Target, deoxyribonucleoside 5-monophosphate phosphatase from Enterobacteriaceae: MTWISTFTGRHFNYTAPSVDDVDIHDIAHHLSLINRFCGATHWPYSVAQHSIGASYLVPPEFAFEALMHDAHEAYVSDMMSPLKLLLPDYQRVENNVEVIVRLRYGLPLKTIYGHPRFCNTDF

Starting antibody Fv, numbered sequentially along each chain: VH: QVQLQQSGPELVRPGVSVKISCKGSGYTFTNYDMHWVKQSHAESLEWIGVIYPRYGDTNYNQKFKDKATMTVDISSSTAYLELARLTSEDSAIYYCARDMPLGTEMAYWGQGTLVTVSS VL: DIVMTQTPKFLLVSAGDKVTITCKASQSINSWLTWYQQKPGQSPKLLIYYSYLRYTGVPDRFTGSGYGTDFTFTISTVQAEDLAVYFCQQDDSDPWTFGGGTKVEIK

Folding the sequences together gives this model.
């Protein structure tokens, strides 16, 4: 089984994700329940909270991209970078999901070399 | 409707330069990158480089760094490729191409400009 | 430079046949692989980007797959209008490089 049912009841397929699998209500709900840092904080700190904070740290014209920069984690969870380095198959799936989510919301698929379109705000 | 209209064929002698134009229409010229591609024959495509019209910066394939110069004129929505000190190896079809929305992939292509370098 | 090795060089097929073209990169390009179609006398046309995503207006019979170094392009049921040269191209690393092309003819 290479798909899951989301909060709204959609099927999201990991092997070849489609823009039609993506729903903003699923993203918002899932991210509000996924905590950063594998929960290694004194209090709950969700990916949704992080995303809102990131949107305030950039000029207003880039706020939406910052808000959405971790939106793909609604489908793949928040994984610590050291663990990702051990799991290249997860990184491949994460990258595919990120590309599909970015397509769904009109965000550039990658930074164009030498051409600043968005601030890089990796929190 | 996105269109890229290139200048007509060039027949030139070895050692001279040629400047090819590519006029973009149907979109905001400064919002998208312009690539140049050489086709020497039916099965030989080479990426020359990309120019970013808003800022004028360029990124060249190192192979073409001393051969090609890419420029733009924003006021006329026109990109240019200048080829210097032409030899028979430079005889080819040259394309301009614009990136797709959201990506860097070359989605819109000009009709091509044939450059023939005759001895 | 990343060398893109495209096979086969030539295919002669009948309408309705399945066409399979492979493209191998000399080093990993992850999923940053694009497929183009160039019909006789025309400019290249973008078909597939990011290894499997169909560009707008591209029919479902055109599919792509692969990751890393090994990529596949398929025409599930070839039609007469699919007579063309097909190119892969990597856009992961500078300079961008193309495969040598595959000429598809319909008998």
């Amino acid at each position: 089984m290479t798909w899951i049912s989301t909060f709204t009841g959609r099927h999201f397929n990991y092997t070849a994700p489609s823009v039609d699998d993506v729903d903003i209500h699923d993203i918002a709900h899932h991210l509000s329940l996924i905590n950063r840092f594998c929960g290694a904080t004194h209090w709950p700190y969700s990916v949704a909270q992080h995303s809102i904070g990131a949107s305030y740290l950039v000029p207003p014209e880039f706020a939406f991209e910052a808000l959405m920069h971790d939106a793909h984690e609604a489908y793949v969870s928040d994984m610590m970078s050291p663990l990702k380095l051990l799991l290249p198959d997860y990184q491949r799936v994460e990258n595919n999901v990120e590309v599909i989510v970015r397509l769904r919301y009109g965000l550039p698929l990658k930074t164009i070399y030498g051409h600043p379109r968005f601030c890089n705000t990796d929190f | 409707q996105v269109q890229l209209q290139q200048s007509g064929p060039e027949l030139v002698r070895p050692g001279v330069s040629v400047k090819i134009s590519c006029k973009g229409s149907g979109y905001t010229f400064t919002n998208y990158d312009m690539h140049w591609v050489k086709q020497s024959h039916a099965e030989s495509l080479e990426w020359i480089g990309v120019i970013y019209p808003r800022y004028g910066d360029t990124n060249y394939n190192q192979k073409f760094k001393d051969k090609a110069t890419m420029t733009v004129d924003i006021s006329s929505s026109t990109a240019y490729l200048e080829l210097a000190r032409l030899t028979s190896e430079d005889s080819a079809i040259y394309y301009c191409a614009r990136d797709m929305p959201l990506g860097t992939e070359m989605a819109y292509w000009g009709q091509g400009t044939l450059v023939t370098v005759s001895s | 430079d990343i060398v893109m090795t495209q096979t086969p060089k030539f295919l002669l097929v009948s309408a309705g046949d399945k066409v399979t073209i492979t493209c191998k990169a000399s080093q990993s390009i992850n999923s940053w692989l694009t497929w183009y179609q160039q019909k006789p006398g025309q400019s290249p046309k973008l078909l597939i980007y990011y290894s499997y995503l169909r560009y707008t207006g591209v029919p479902d019979r055109f599919t792509g797959s692969g990751y890393g170094t090994d990529f596949t392009f398929t025409i599930s049921t070839v039609q007469a209008e699919d007579l063309a040269v097909y190119f892969c191209q990597q856009d992961d690393s500078d300079p961008w490089t193309f495969g040598g092309g595959t000429k598809v003819e319909i008998k």

All structures and changes in binding described here are computed, not measured.

## Design 1

For the variant with heavy Y32L, heavy Y55W and light S31I, the predicted strength of binding shrinks sharply. In the starting design, which is the first incumbent, heavy Tyr55 in CDR-H2 rests against target Pro116. Heavy Tyr32 only grazes target Arg117, as light Ser31 does target Asn96. The variant cannot be placed reliably on the target, so its contacts are unknown and no single substitution can be blamed. None is kept.

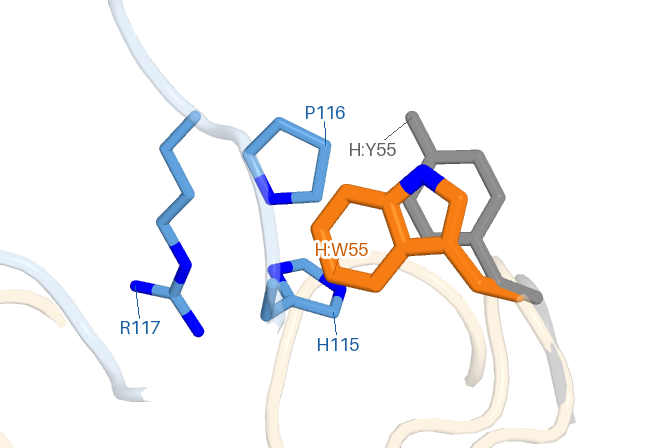
Heavy Y55W overlaid on the incumbent's pose, with the old side chain in gray, the new one in orange, and target His115, Pro116 and Arg117 in blue. The close-ups each come from a single predicted structure, whose polar contacts are dashed; the text goes by what most predictions agree on, which may be fewer bonds.

## Design 2

Per the model, heavy D57N, N59Q and T104S together probably leave recognition of the target intact. Heavy Asn57 brushes target Pro116, whereas the aspartate has no lasting contact. Heavy position 59 shifts from target Tyr113 to Gly114, and heavy position 104, having lost a methyl group, trades target Lys110 and Ile112 for His115.

Heavy Tyr32 and Asp33 also gain contact with target Arg117, and heavy Val50 with target Pro116. The rearrangement brings no net advantage, so the incumbent stays.

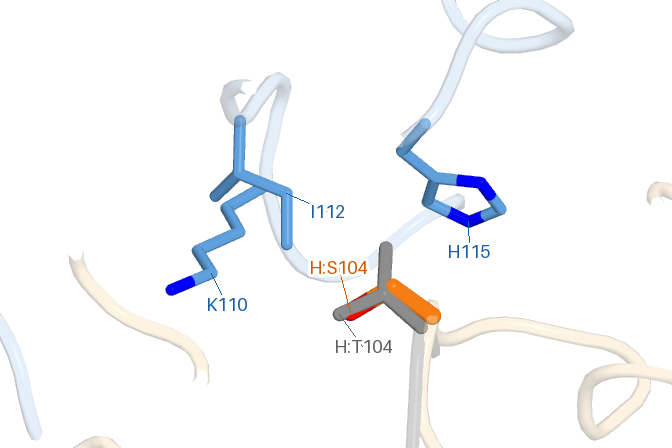
Heavy T104S with target Lys110, Ile112 and His115.

## Design 3

If you make light W32D in this binder, predicted binding to the target goes down steeply. Light Trp32 in CDR-L1 lies against target Leu109 and Lys110, where its broad indole can cover the leucine and the aliphatic stem of the lysine. With aspartate, no dependable binding mode emerges. A negative charge near the lysine apparently cannot replace that nonpolar surface, and the tryptophan is retained.

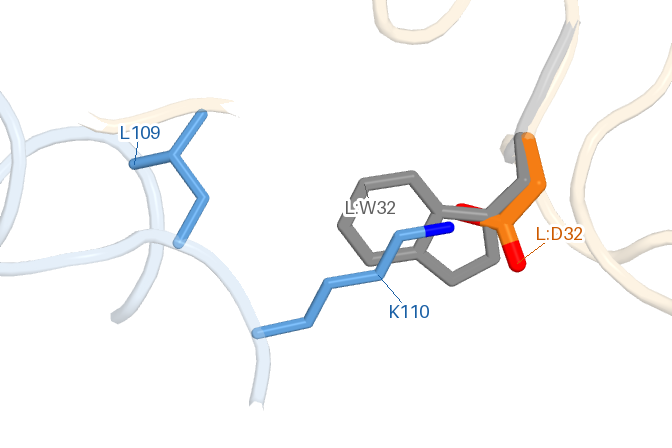
Light W32D superimposed on the incumbent's pose, beside target Leu109 and Lys110.

## Design 4

The model says that heavy D33A, Y52F and L102T weaken the interface with the target. Heavy Asp33 forms a salt bridge with target Arg117, while alanine makes no stable contact. Heavy Phe52 keeps the tyrosine's contact with target His115 and adds Ile112. Heavy Thr102 preserves the leucine's main-chain hydrogen bond with target Leu109 and its packing against Gly106 and Leu107, but loses Pro108.

Elsewhere, light Tyr52 lets go of target Ala16 and Pro17. The missing salt bridge is a plausible cause of the decline, though its effect cannot be separated from the other losses. The incumbent stands.

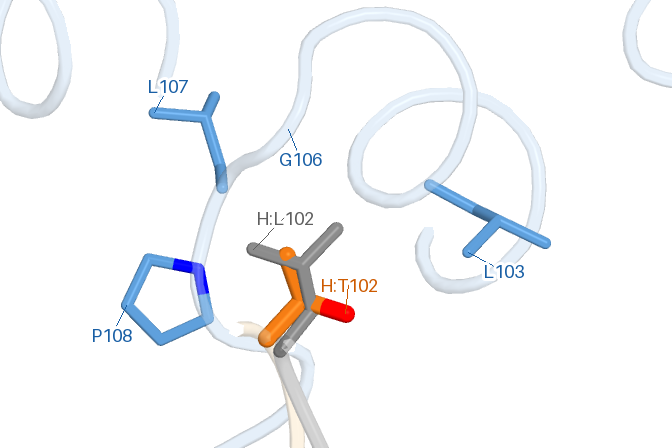
Heavy L102T with target Leu103, Gly106, Leu107 and Pro108.

## Design 5

With heavy T104S, light S31R and light Y52W, interaction with the target is expected to be strongly disfavoured. In the incumbent, light Tyr52 sits against target Ala16 and hydrogen-bonds to the backbone of Pro17. Light Ser31 skims target Asn96, and heavy Thr104 meets target Lys110 and Ile112.

The variant's placement is too uncertain to reveal new contacts. Heavy T104S is tolerated in Design 2, albeit in different company, so suspicion falls on the bulkier light-chain residues, which may crowd the target. The set is dropped.

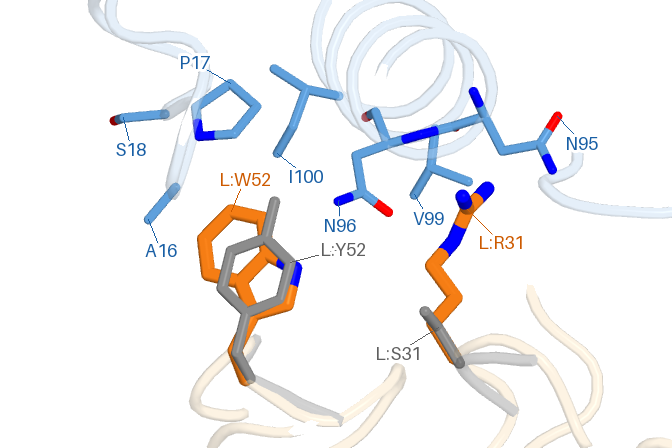
Light Y52W and S31R overlaid on the incumbent's pose, with target Ala16, Pro17, Asn96, Ile100 and their neighbours.

## Design 6

For the variant carrying heavy Y52F, heavy L102F and light Y50Q, computed binding strength falls a long way. The incumbent sets heavy Tyr52 against target His115, heavy Leu102 along target Gly106 to Pro108, and light Tyr50 against target Asn96 and Val99. The variant yields no trustworthy complex.

Since heavy Phe52 still reaches its partner in Design 4, a rigid ring at heavy 102 or the loss of one at light 50 seems a likelier problem. Nothing is carried forward.

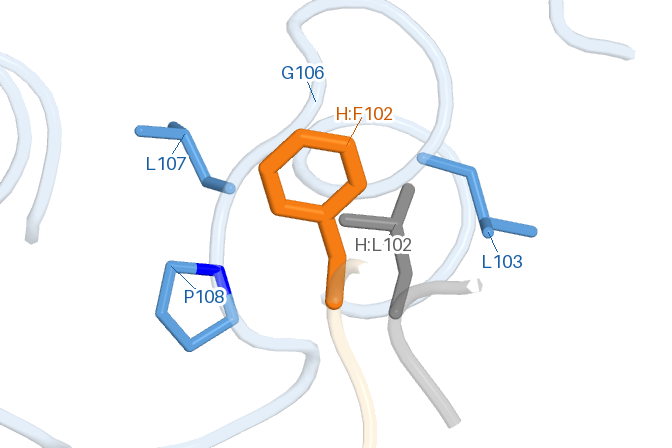
Heavy L102F beside target Leu103, Gly106, Leu107 and Pro108.

## Design 7

According to the model, heavy Y32T probably leaves recognition of the target about as it is. Tyrosine and threonine alike make only glancing contact with target Arg117 from this CDR-H1 position. Light Trp32 picks up target Val99, while heavy Asn59 loses target Tyr113. The ring at heavy 32 appears dispensable, but removing it does not displace the incumbent.

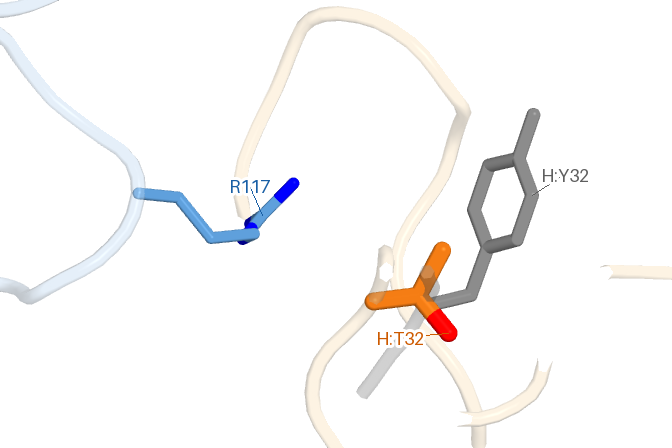
Heavy Y32T next to target Arg117.

## Design 8

If you make heavy N59L and light D91Y, modelled binding goes down. Heavy Leu59 lies against target Tyr113 just as the asparagine does. In CDR-L3, light Asp91 holds target Lys110 through a salt bridge and a backbone hydrogen bond, whereas tyrosine merely leans on it. Heavy Thr104 gains contact with target Thr111.

Losing the polar grip on the lysine is the more visible explanation, although neither substitution is tested alone. Both are discarded.

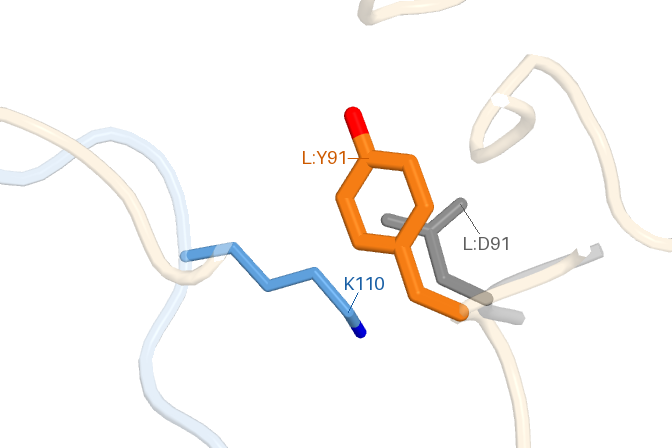
Light D91Y with target Lys110.

## Design 9

The model says that combining heavy Y52H, D99N and L102R weakens the interface. In the incumbent, heavy Tyr52 contacts target His115, heavy Asp99 forms a salt bridge with target Arg117, and heavy Leu102 covers target Gly106 to Pro108.

No reliable arrangement is found for the variant. It removes a negative charge beside the target's arginine and puts a positive one against a largely nonpolar loop, and either could be costly. The incumbent is unchanged.

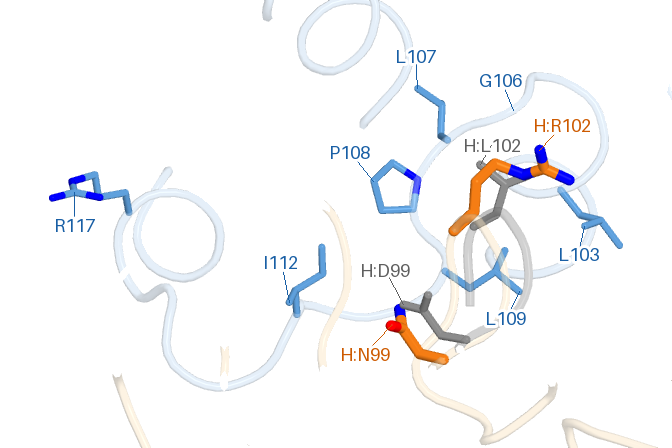
Heavy L102R and D99N with target Leu103, Gly106 to Leu109, Ile112 and Arg117.

## Design 10

Under heavy Y52H alone, interaction with the target is predicted to be essentially unaffected. The tyrosine sits firmly against target His115, while the smaller histidine only brushes His115 and Ile112. Close packing here therefore seems to matter little, which points to heavy D99N, heavy L102R or the combination as the trouble in Design 9. The incumbent keeps its tyrosine.

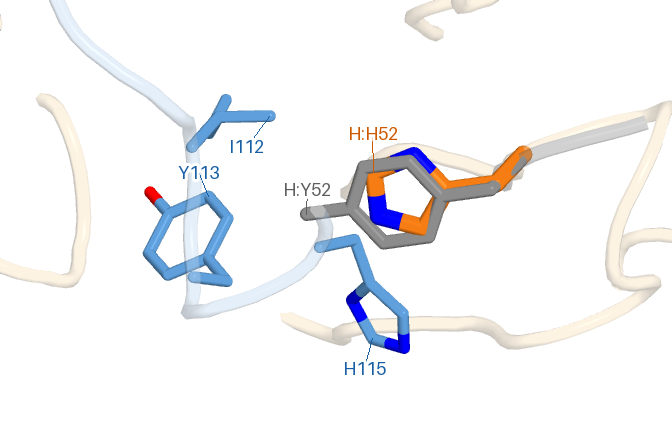
Heavy Y52H with target Ile112, Tyr113 and His115.

## Design 11

For the variant with heavy L102Y, light W32I and light D91E, the expected strength of binding shrinks greatly. The original residues all engage one target loop: heavy Leu102 at Gly106 to Leu109, light Trp32 at Leu109 and Lys110, and light Asp91 at Lys110.

The variant settles into no convincing position. Design 3 makes the loss of the indole a reasonable suspect, and an aromatic at heavy 102 again accompanies a large decline, as in Design 6, without being isolated. All are set aside.

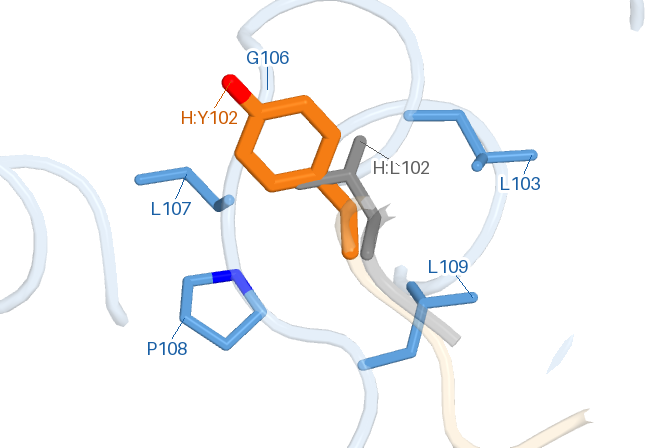
Heavy L102Y with target Leu103 and Gly106 to Leu109.

## Design 12

Per the model, light Y50D probably impairs recognition of the target severely. Light Tyr50 in CDR-L2 lies on a target helix, hydrogen-bonding to Asn96 and pressing against Asn96 and Val99. Tyrosine suits this mixed surface because it offers both a nonpolar ring and a hydroxyl.

The aspartate variant cannot be positioned with any certainty. Its short, charged side chain presumably fails to cover the valine and is costly to bury, and the incumbent remains.

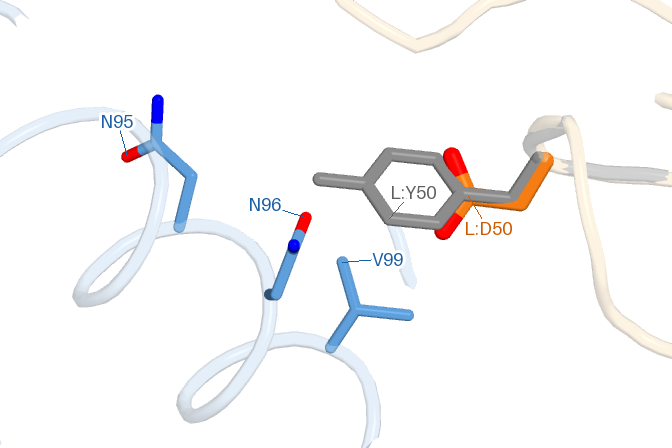
Light Y50D laid over the incumbent's pose, with target Asn95, Asn96 and Val99.

## Design 13

If you make heavy Y55D, P101K and G103A, predicted binding to the target goes up. In CDR-H3, heavy Gly103 has no persistent contact, but alanine reaches target Leu109. Heavy Asp55 gives up the tyrosine's contact with target Pro116, and neither proline nor lysine at heavy 101 steadily engages the target. Heavy Asn59 also loses target Tyr113, and heavy Thr104 loses target Ile112.

A new methyl group against a leucine is an appealing explanation, but altered loop flexibility or charge could also contribute. All three substitutions are carried forward in the new incumbent.

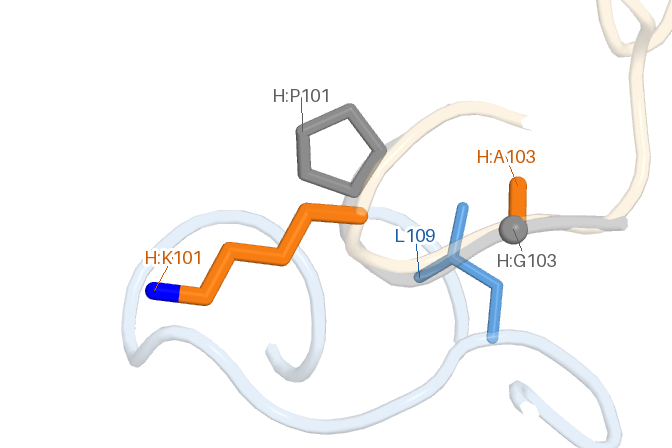
Heavy G103A and P101K with target Leu109.

## Design 14

The model says that adding light L53I and D91Q strengthens the interface. In the incumbent, light Leu53 only skims target Val99, Ile100 and Leu103. Isoleucine, which branches closer to the backbone, fits against Ile100 and Leu103 on that helix. Light Gln91 loses the salt bridge to target Lys110 but keeps the backbone hydrogen bond, and heavy Leu102 gains packing against target Leu109.

A better hydrophobic fit may explain the gain, though the substitutions are not separated. Comparison with Design 8 suggests that the backbone bond at light 91 may matter more than the charge. This variant becomes the incumbent.

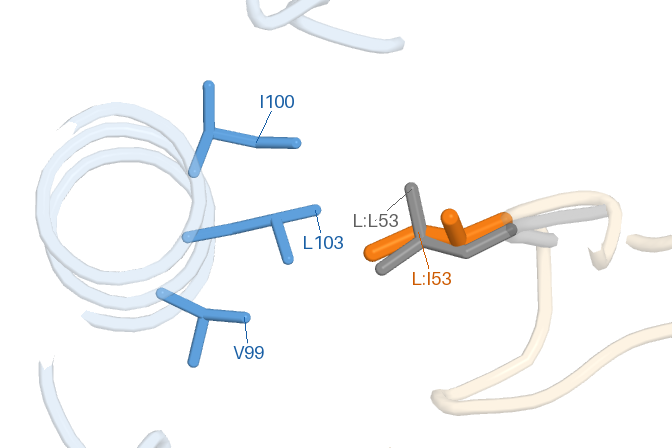
Light L53I with target Val99, Ile100 and Leu103.

## Design 15

Under light S31G, interaction with the target is predicted to be favoured. Light Ser31 has only a faint contact with target Asn96, and glycine has no steady one. The gains appear in the framework: light Tyr49 meets target Leu109, while light Tyr67 hydrogen-bonds to target Asn95 and rests against Asn96.

As the only change, this substitution earns the credit. Removing the side chain, or freeing the backbone, may let the light chain settle closer to the target. The glycine joins the incumbent.

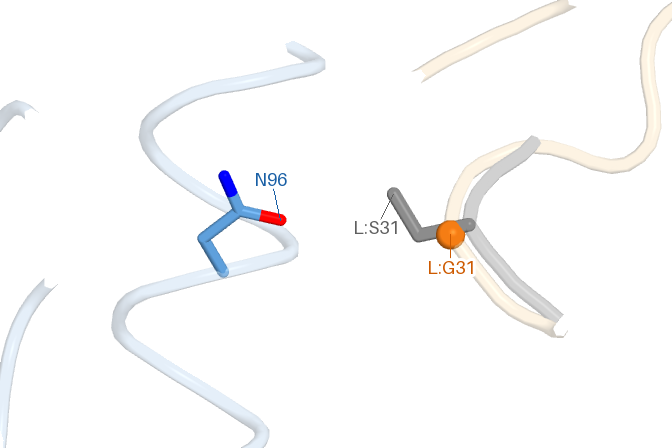
Light S31G beside target Asn96.

## Design 16

For the variant with heavy D33S, heavy K101R and light Y50R, modelled binding strength drops sharply. In the incumbent, heavy Asp33 hydrogen-bonds to target His115 and forms a salt bridge with Arg117, which the backbone of heavy Lys101 now also engages. Light Tyr50 still holds target Asn96 and Val99.

The variant has no credible bound structure to inspect. Designs 4 and 12 suggest that losing the aspartate and the tyrosine is harmful, while the part played by heavy K101R is unknown. The incumbent is retained.

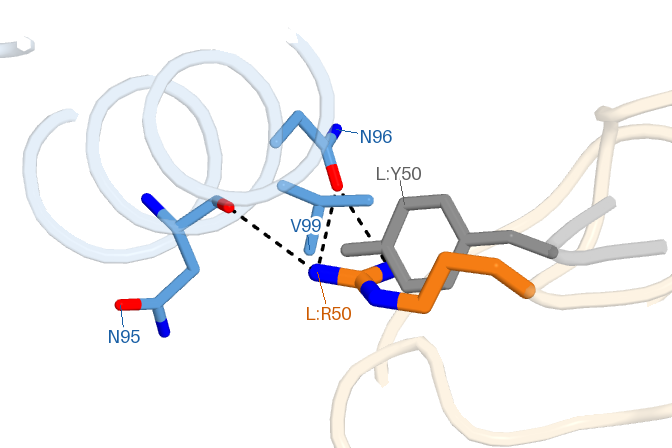
Light Y50R with target Asn95, Asn96 and Val99.

## The resulting binder

The best overall is Design 15, which is predicted to bind far better than the start. It carries heavy Y55D, P101K and G103A with light S31G, L53I and D91Q.

Its sequence is: VH: QVQLQQSGPELVRPGVSVKISCKGSGYTFTNYDMHWVKQSHAESLEWIGVIYPRDGDTNYNQKFKDKATMTVDISSSTAYLELARLTSEDSAIYYCARDMKLATEMAYWGQGTLVTVSS VL: DIVMTQTPKFLLVSAGDKVTITCKASQSINGWLTWYQQKPGQSPKLLIYYSYIRYTGVPDRFTGSGYGTDFTFTISTVQAEDLAVYFCQQQDSDPWTFGGGTKVEIK

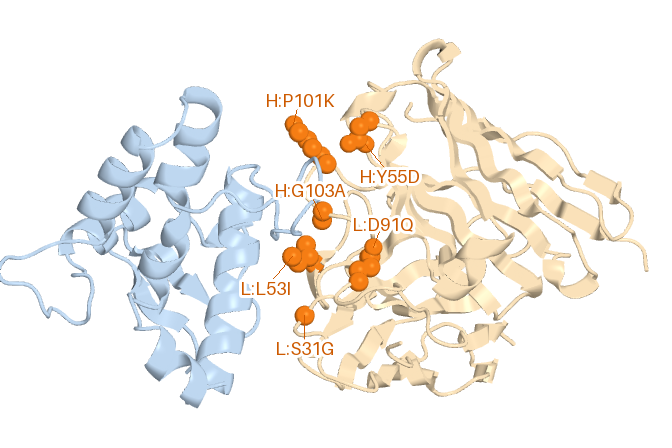
The whole complex, with the target in pale blue, the binder in pale orange and the side chains that differ from the start as orange spheres.

## What the predictions favour

Along the target loop from Gly106 to Lys110, the predictions favour nonpolar cover supported by backbone hydrogen bonds. Heavy Leu102, a small heavy Ala103, and the rings of light Trp32 and Tyr49 gather around target Leu109. Light 91 can be neutral, as glutamine, with its backbone bond to target Lys110 preserved. At target Arg117, the favoured designs keep the acidic heavy Asp33 and Asp99.

On the target helix, they favour light Tyr50 against Asn96 and Val99, a branched hydrophobic light Ile53 against Ile100 and Leu103, and glycine at light 31, which appears to help light Tyr67 engage. Light Tyr52 extends the interface to target Ala16 and Pro17. Heavy 32 and 52 are more forgiving, accepting threonine and histidine respectively.

The clearest thing to avoid is aspartate in place of light Trp32 or Tyr50. On weaker evidence from combined substitutions, the predictions also discourage neutralising heavy Asp33 or Asp99, replacing heavy Leu102 with a polar, charged or aromatic residue, and introducing bulky side chains at light 31, tryptophan at light 52 or tyrosine at light 91.